How does a small protein hold a surface that mixes greasy side chains, positive charges and exposed backbone within a few residues of one another? A greasy side chain that suits one spot may sit beside a charge at the next, and a charged side chain that finds a partner may also have to give up water. That is the problem posed by this target, the Peptidase S24/S26A/S26B/S26C domain-containing protein from a Legionellales bacterium; the sequence shown may be only one domain of it.

Every structure and every outcome here is computed by a prediction model, and no assay has measured any of it.

Target sequence: MSDSVNEVPFLALIGNSTVNSAIEYVETSVDVSDNAFAVKAENDAFEPVISKDCTLIVEPNAELKEQSFAVIEHGGKQGIYFVKQNDAQEYIVTSNFVDNQYSKLMDESTIKGMVVQVKRLLDQ

Starting binder, 75 residues: LAKKKIKITLNFDFKNKKVTIETVKEAVKAAEEKLKKEKEKGNEPKVVLEYSIDDKLKEYKEYLAYIRARLKKAQ

Computed backbone of the complex, before any changes:
């Protein structure tokens, strides 16, 4: 096996839980584990921090942390969420910065990983 | 020579490095110079902006706005 490269596979965020539907890879300058992956932000829910069509580098081995973004699977659907802690030190999540409706992170939810890098092609 | 699609990467580590408006301006100027040089070669340069997310850095929204405005104008 050759030296490790900072490349991660693109995975689609779809409601049908397609884990790896593409052979496309993305380079990253961040040191990530072998399980790291990239997803595309499909909307502008988190502007200006995450723009529509940005590439997000996701690290499954990173600790869940407040004031950060995570890819979370619930009910067979995956999405990008902003993570906070409430006063009781419980994690709460929102899917957008517009209405800021937070829900408790449910036990049956799966954290697929934390966003460690945002990549954006400018003038898109 | 045939046109080449060139990616110029502008990278910021907001989480682990001190980033100031001065370091942002310096990096943007360097990217603008690379854009000009590649365009003079007849290439099609594009800028890729990469950054970490920092839960305590409030200025990165302003830095992102500055970067986008300057490099959109330069491209």
């Amino acid at each position: 096996m050759s030296d490790s490269v900072n490349e991660v596979p693109f995975l689609a965020l779809i409601g049908n839980s397609t884990v790896n539907s593409a052979i496309e890879y993305v380079e990253t300058s961040v040191d990530v584990s072998d399980n790291a992956f990239a997803v595309k932000a499909e909307n502008d829910a988190f502007e200006p921090v995450i723009s529509k069509d940005c590439t997000l580098i996701v690290e499954p081995n990173a600790e869940l942390k407040e004031q950060s973004f995570a890819v979370i699977e619930h009910g067979g659907k995956q999405g990008i969420y902003f993570v906070k802690q409430n006063d009781a030190q419980e994690y709460i999540v929102t899917s957008n910065f517009v209405d800021n409706q937070y829900s408790k992170l449910m036990d049956e939810s799966t954290i697929k990983g934390m966003v460690v890098q945002v990549k954006r092609l400018l003038d898109q | 020579l045939a046109k080449k699609k060139i990616k110029i990467t502008l990278n910021f580590d907001f989480k682990n490095k001190k980033v100031t408006i001065e370091t942002v301006k310096e990096a943007v100027k360097a990217a603008e110079e690379k854009l000009k040089k590649e365009k003079e070669k007849g290439n099609e340069p594009k800028v890729v902006l990469e950054y970490s997310i920092d839960d305590k850095l409030k200025e990165y929204k302003e830095y992102l706005a500055y970067i986008r405005a300057r490099l959109k104008k330069a491209q």

The site centers on a target strand running from V115 to L121, followed by a loop with L122, D123 and Q124. Beside it lie F69 and F82 on other strands, and P48, V49 and F97 in loops. The binder's second strand runs alongside the target strand: binder V47, L49 and Y51 make backbone hydrogen bonds with target L122, R120 and V118. Binder E50 forms a salt bridge with target K119, and the binder's second helix covers the loop residues.

The best design so far is called the incumbent. Each mutant starts from it, and replaces it only if it is predicted to do better.

What happens when three binder residues change together: K46E on strand 2, with K61R and L64N on helix 2?

Result: a large predicted loss, so the starting design remains the incumbent. Before the change, K46 lies against target L121, K61 rests on target P48, and L64 only grazes P48. The model settles on no reliable pose for the mutant, so there are no new contacts to read. With three mutations at once, the blame can't be assigned.

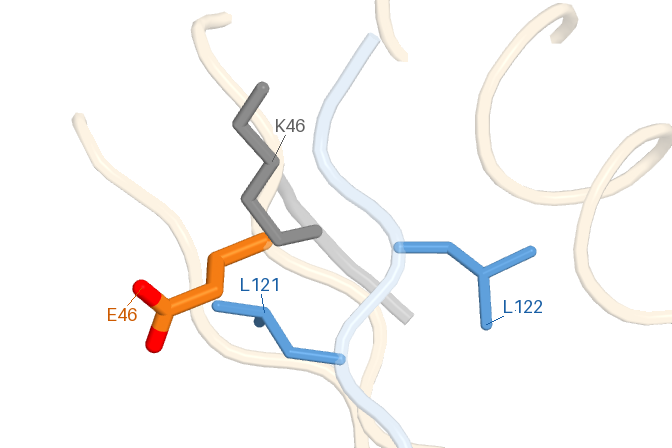
Close-up of K46E near target residues L121 and L122, with the old side chain in gray, the new one in orange and the target in blue. Throughout, dashed lines are the polar contacts of just the one model drawn; some don't hold up in repeat predictions, and the text doesn't count them.

Can binder E50, in the middle of strand 2, give up its charge through E50N?

Result: the model predicts a large loss, and the incumbent stays. E50 hydrogen-bonds to target Q117 and pairs with the positive charge of target K119. The mutant's pose is too uncertain to show what N50 does. Asparagine is shorter and neutral, so the missing salt bridge is a likely reason.

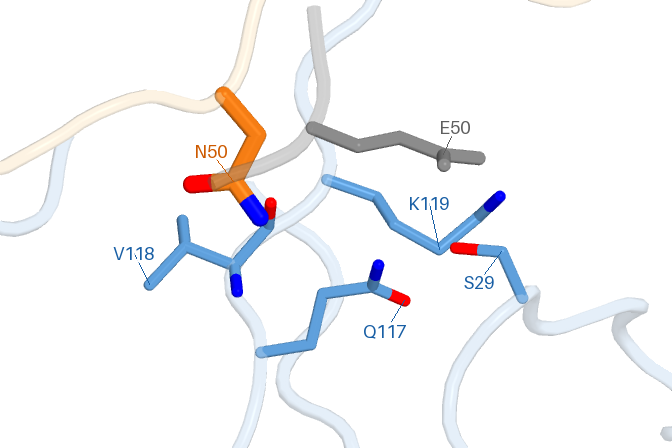
Close-up of E50N laid onto the earlier design's pose, with target residues S29, Q117, V118 and K119.

What if the same residue keeps its length and loses only its charge, as in E50Q?

Result: again a large predicted loss, with no change of incumbent. The starting contacts are the same, to target Q117 and K119, and again no trustworthy pose emerges. Glutamine nearly matches glutamate in size, so this mutant points more directly to the negative charge as what matters here, at least in this version of the binder.

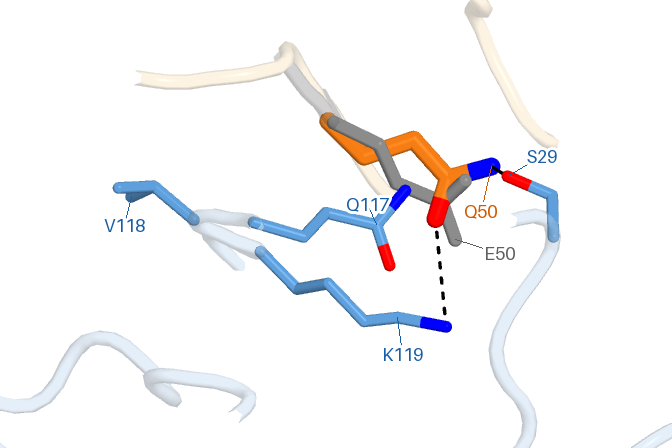
Close-up of E50Q with target residues S29, Q117, V118 and K119.

On helix 2, how does the binder fare when an aromatic side chain becomes a positive one, Y60R?

Result: badly, with a large predicted loss; the incumbent holds. Y60 does little at the interface beyond brushing target V49, and the mutant yields no dependable pose. Arginine's charge is probably a poor match for a greasy neighbor such as V49, though so slight a contact can't account for the whole drop.

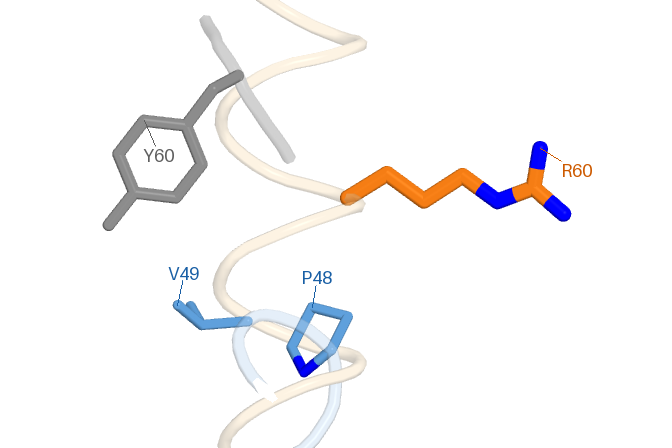
Close-up of Y60R laid onto the earlier design's pose, with target residues P48 and V49.

And if that tyrosine becomes a smaller, greasy residue, Y60I?

Result: a predicted gain, and Y60I is carried forward in the new incumbent. The contacts don't explain it: Y60 only skims target V49, and I60 keeps no steady contact with the target at all. The benefit may arise within the binder itself, but nothing at the interface can confirm that.

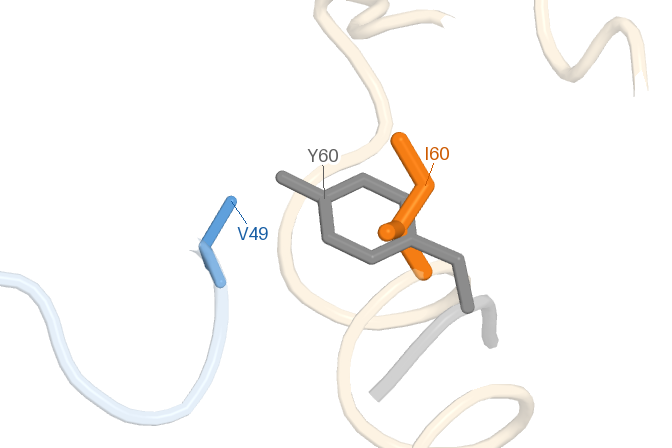
Close-up of Y60I with target residue V49.

What do E50D on strand 2, I53L in the loop after it, and R68I on helix 2 do together?

Result: this mutant shows a predicted gain and becomes the incumbent, carrying all three mutations. D50 trades the salt bridge with target K119 for hydrogen bonds to target S29 and Q117. L53 keeps its contacts with target F69 and V118, adds V115, and gains a backbone hydrogen bond with V116. R68 had a salt bridge with target E47 but sat near the positive charge of R120; I68 instead rests on R120 and L122. Greasy contact with L122 may help, but no single mutation can claim the gain.

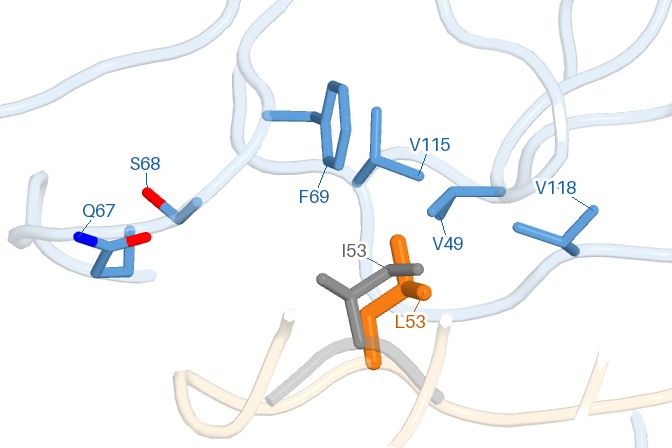
Close-up of I53L with target residues V49, Q67, S68, F69, V115 and V118.

Does helix 2 need the charge on binder K61, or will K61M serve?

Result: no meaningful predicted change, so the incumbent is kept. K61 lies against target P48, V49 and F97; M61 keeps the first two and loses F97. Both side chains are long and flexible with a greasy stretch, which probably lets one stand in for the other.

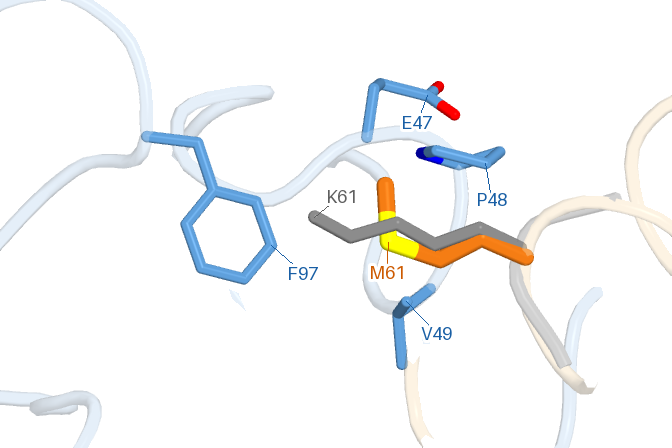
Close-up of K61M with target residues E47, P48, V49 and F97.

Would a larger, aromatic side chain at binder position 49, L49F on strand 2, improve the fit?

Result: a predicted loss, and the incumbent is unchanged. The backbone hydrogen bond with target R120 survives, F49 reaches both R120 and L122, and binder D50 regains its salt bridge with target K119. On contacts alone this should look better, so they don't explain the loss. The ring's extra bulk may cost something they don't show.

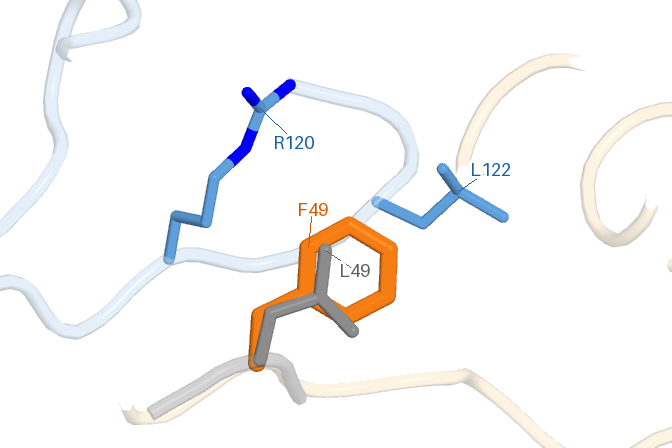
Close-up of L49F with target residues R120 and L122.

What follows when greasy residues are resized at three places: L53A in the loop, L57F and K61V on helix 2?

Result: the model predicts a loss, and the incumbent stays in place. L53 touches target F69, V115 and V118 and bonds to V116 through its backbone; A53 merely grazes V115 and V116. F57 keeps V49 and F69 but swaps F82 for V118, while V61 no longer reaches F97. Alanine's small size probably leaves a gap, though the three effects can't be separated.

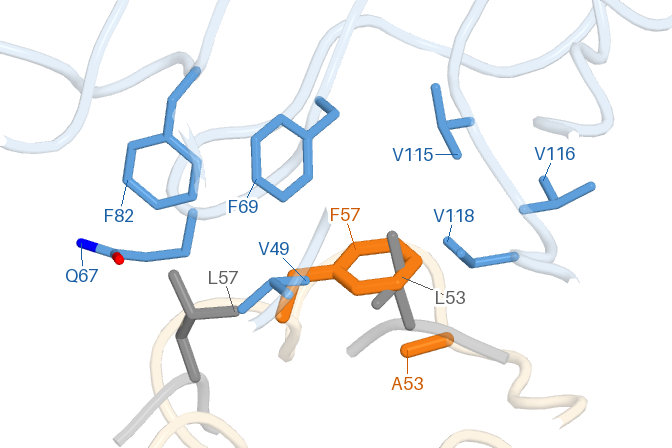
Close-up of L57F and L53A with target residues V49, Q67, F69, F82, V115, V116 and V118.

Near the end of helix 2, can a positive charge be reversed with K72E?

Result: yes, with little predicted difference either way; the incumbent remains. K72 rests on target L122 and Q124. E72 still touches L122, and its backbone now hydrogen-bonds to Q124. Elsewhere, binder K46 pairs with target D123, but I68 slips off L122. The charge here seems to matter little.

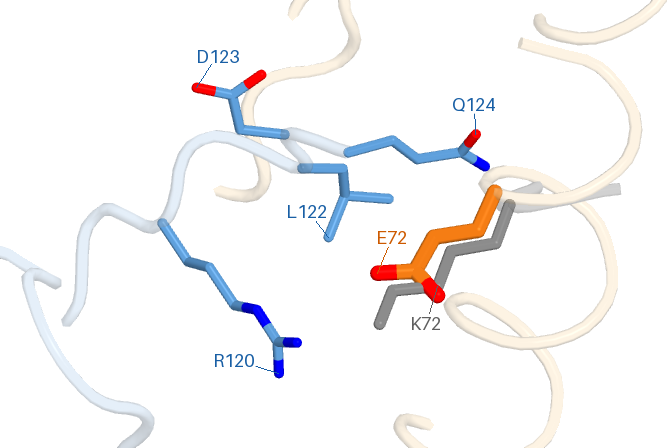
Close-up of K72E with target residues R120, L122, D123 and Q124.

What comes of V48Q and D50N on strand 2 combined with A65R on helix 2?

Result: roughly a tie by prediction, leaving the incumbent as it was. Q48 skims target K119, R120 and L121 just as V48 does. D50 loses its hydrogen bonds to target S29 and Q117, while N50 gains one to K119. R65 now lies on P48, where A65 touched nothing. Here a neutral residue at position 50 is tolerated, though its companions may be compensating.

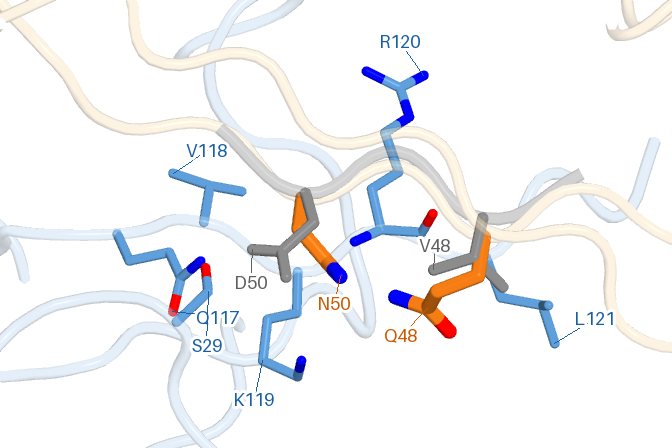
Close-up of D50N and V48Q with target residues S29, Q117, V118, K119, R120 and L121.

At the start of strand 2, does an aromatic ring do better than a charge, K46F?

Result: the prediction barely moves, and the incumbent is retained. K46 only brushes target L121, while F46 settles against it. Binder L71 also returns to L122, and L64 to P48. The extra greasy contact brings no visible benefit, perhaps because this position contributes little.

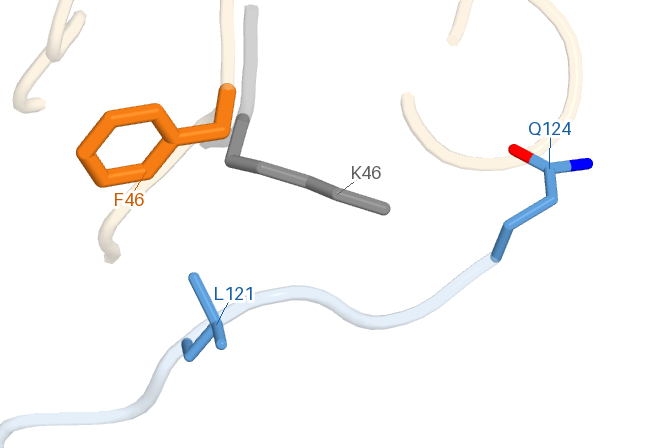
Close-up of K46F with target residues L121 and Q124.

How does the binder respond to N11Q on strand 1, D55N in the loop and L64E on helix 2?

Result: with a large predicted loss; the incumbent survives. Q11 skims target S29 as N11 did. D55 rested on target Q67, which N55 only grazes. E64 gains a salt bridge with target R120 where L64 had brushed P48 and V49, yet K61 loses P48 and F97. A new salt bridge evidently doesn't rescue the mutant, and which mutation does the harm is unresolved.

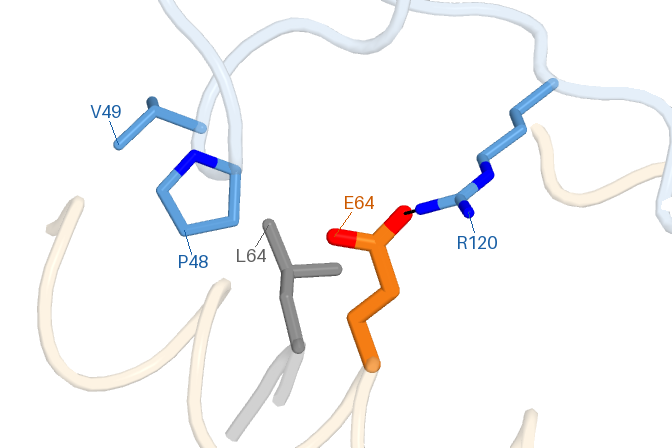
Close-up of L64E with target residues P48, V49 and R120.

Can the greasy residues be reshaped with L49I and L53F, alongside D55N in the loop?

Result: a large loss is predicted, and the incumbent is not replaced. I49 keeps its backbone bond with target R120 and touches L122. F53 holds F69 and gains V49, but gives up V115, V118 and the backbone bond with V116. N55 has only a light touch on Q67, and binder L57 leaves F69. The aromatic ring may be too bulky for leucine's place, but the mutations aren't tested apart.

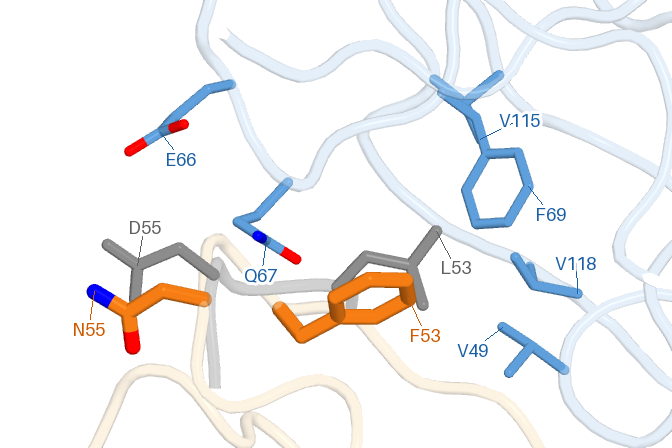
Close-up of L53F and D55N with target residues V49, E66, Q67, F69, V115 and V118.

What if a small polar residue on strand 2 becomes greasy, S52V?

Result: a predicted gain, making this mutant the new incumbent with S52V on board. S52 scarcely meets target V116 and Q117; V52 rests on target V30 and Q117. Binder D50 also recovers its salt bridge with K119. Since this is a single mutation, the gain is its own, and greasy contact with V30 is a plausible reason.

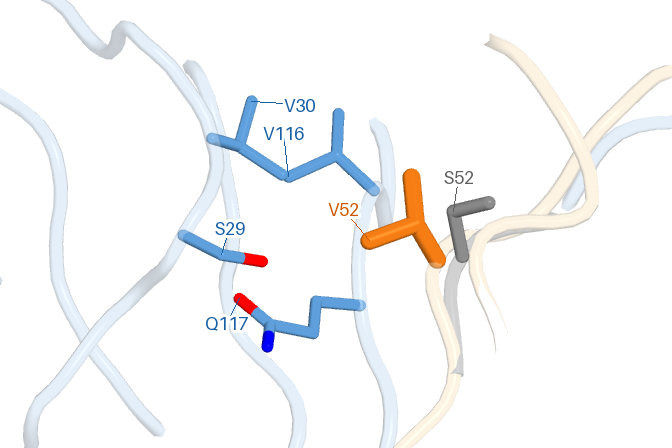
Close-up of S52V with target residues S29, V30, V116 and Q117.

Does binder position 64, on helix 2, accept a positive charge, L64K?

Result: it does not, by a large predicted loss, and the incumbent stands. L64 lies on target P48 and V49. K64 hydrogen-bonds to the backbone of both and to target S51, but sits near the positive R120. Exchanging greasy contact for polar contact probably costs more than it returns, and this time the mutation stands alone.

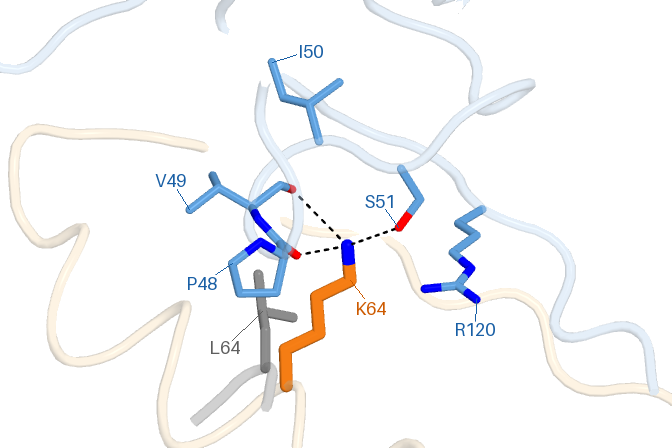
Close-up of L64K with target residues P48, V49, I50, S51 and R120.

What do V48E and D50N on strand 2 do in company with I68R on helix 2?

Result: together they bring a large predicted loss, so the incumbent carries on. E48 still only grazes the target strand. N50 stays against target K119 but loses its salt bridge and the hydrogen bond to Q117. R68 regains the salt bridge with E47, leaves L122 and again crowds the positive R120. Lost charge pairing and lost greasy contact may both contribute; their shares are unknown.

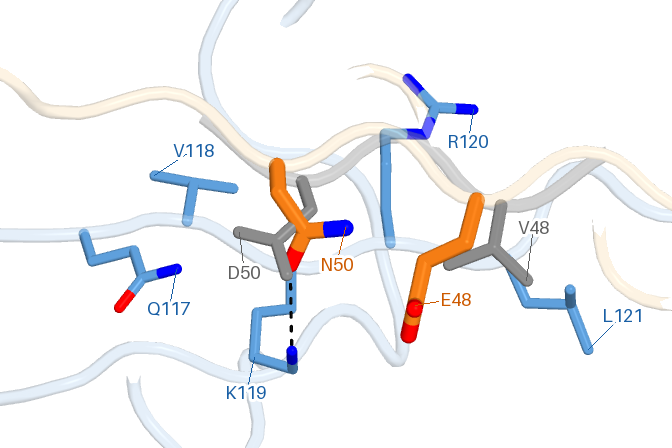
Close-up of D50N and V48E with target residues Q117, V118, K119, R120 and L121.

Is one positive side chain as good as another at the start of strand 2, K46R?

Result: apparently so, as no real change is predicted and the incumbent is kept. K46 skims target L121 and L122; R46 lies on L121 and forms a salt bridge with D123. Keeping the same charge probably explains why so little changes, and the added salt bridge earns nothing visible.

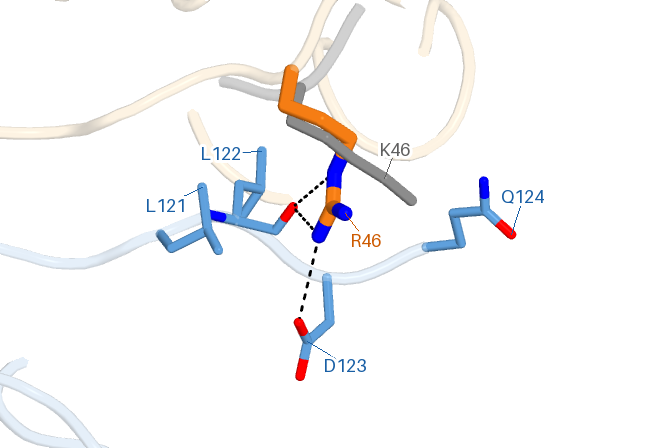
Close-up of K46R with target residues L121, L122, D123 and Q124.

Does the acid at binder position 50 need to be the shorter one, or will D50E do?

Result: the two come out about level in the prediction, and the incumbent keeps its place. D50 hydrogen-bonds to target Q117 and pairs with K119. E50 keeps the salt bridge but drops the hydrogen bond, and V52 leaves Q117. Both acids carry the negative charge that K119 can pair with, which likely accounts for the tie.

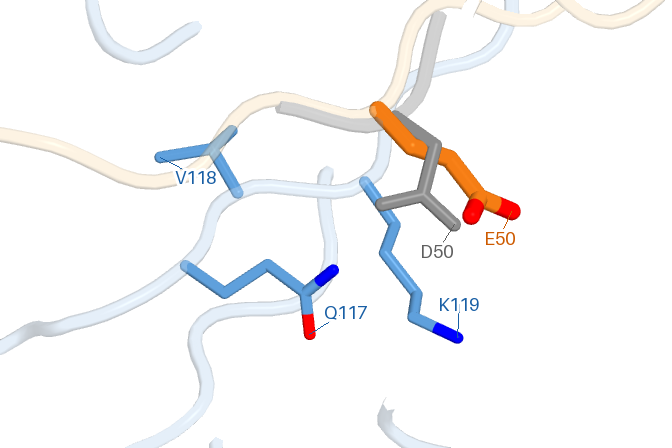
Close-up of D50E with target residues Q117, V118 and K119.

The best design overall is therefore the S52V mutant, which carries Y60I, E50D, I53L, R68I and S52V. It shows a large predicted gain over the starting design, with a confidently modelled interface.

Final binder: LAKKKIKITLNFDFKNKKVTIETVKEAVKAAEEKLKKEKEKGNEPKVVLDYVLDDKLKEIKEYLAYIIARLKKAQ

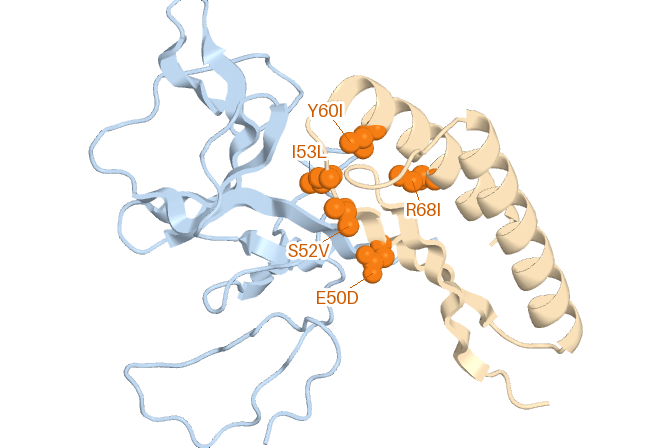
The whole final complex, with the target in pale blue, the binder in pale orange and the side chains that differ from the start as orange spheres.

What, then, does this target want from a binder? The predictions favor a strand laid along the target's own, with binder positions 47, 49, 51 and 53 bonding through their backbones to L122, R120, V118 and V116. Leucine is the safest choice at 49, since phenylalanine alone does worse there. Leucine also looks best at 53, against F69, V115 and V118, though alanine and phenylalanine were tried there only in company.

Between those positions, 50 favors an acid facing K119. Aspartate and glutamate are about equal, while neutral replacements lose heavily in the starting design but pass once in a later combination. Position 52 favors valine, beside V30.

On the helix, position 64 should stay greasy against P48 and V49: lysine alone brings a large loss, and the mutants with asparagine or glutamate there also fail, though other mutations came with them. Isoleucine at 68, on R120 and L122, appears in a winning trio, and a return to arginine appears in a losing one, so a greasy residue is the better bet without being proven. Position 60 favors isoleucine and rejects arginine, for reasons the contacts don't reveal.

Positions 46 and 72 are forgiving, as is 61 when lysine becomes methionine. The main things to avoid are a charge set against the greasy loop, a ring forced into leucine's place on the strand, and the assumption that a new salt bridge or hydrogen bond will pay for lost greasy contact.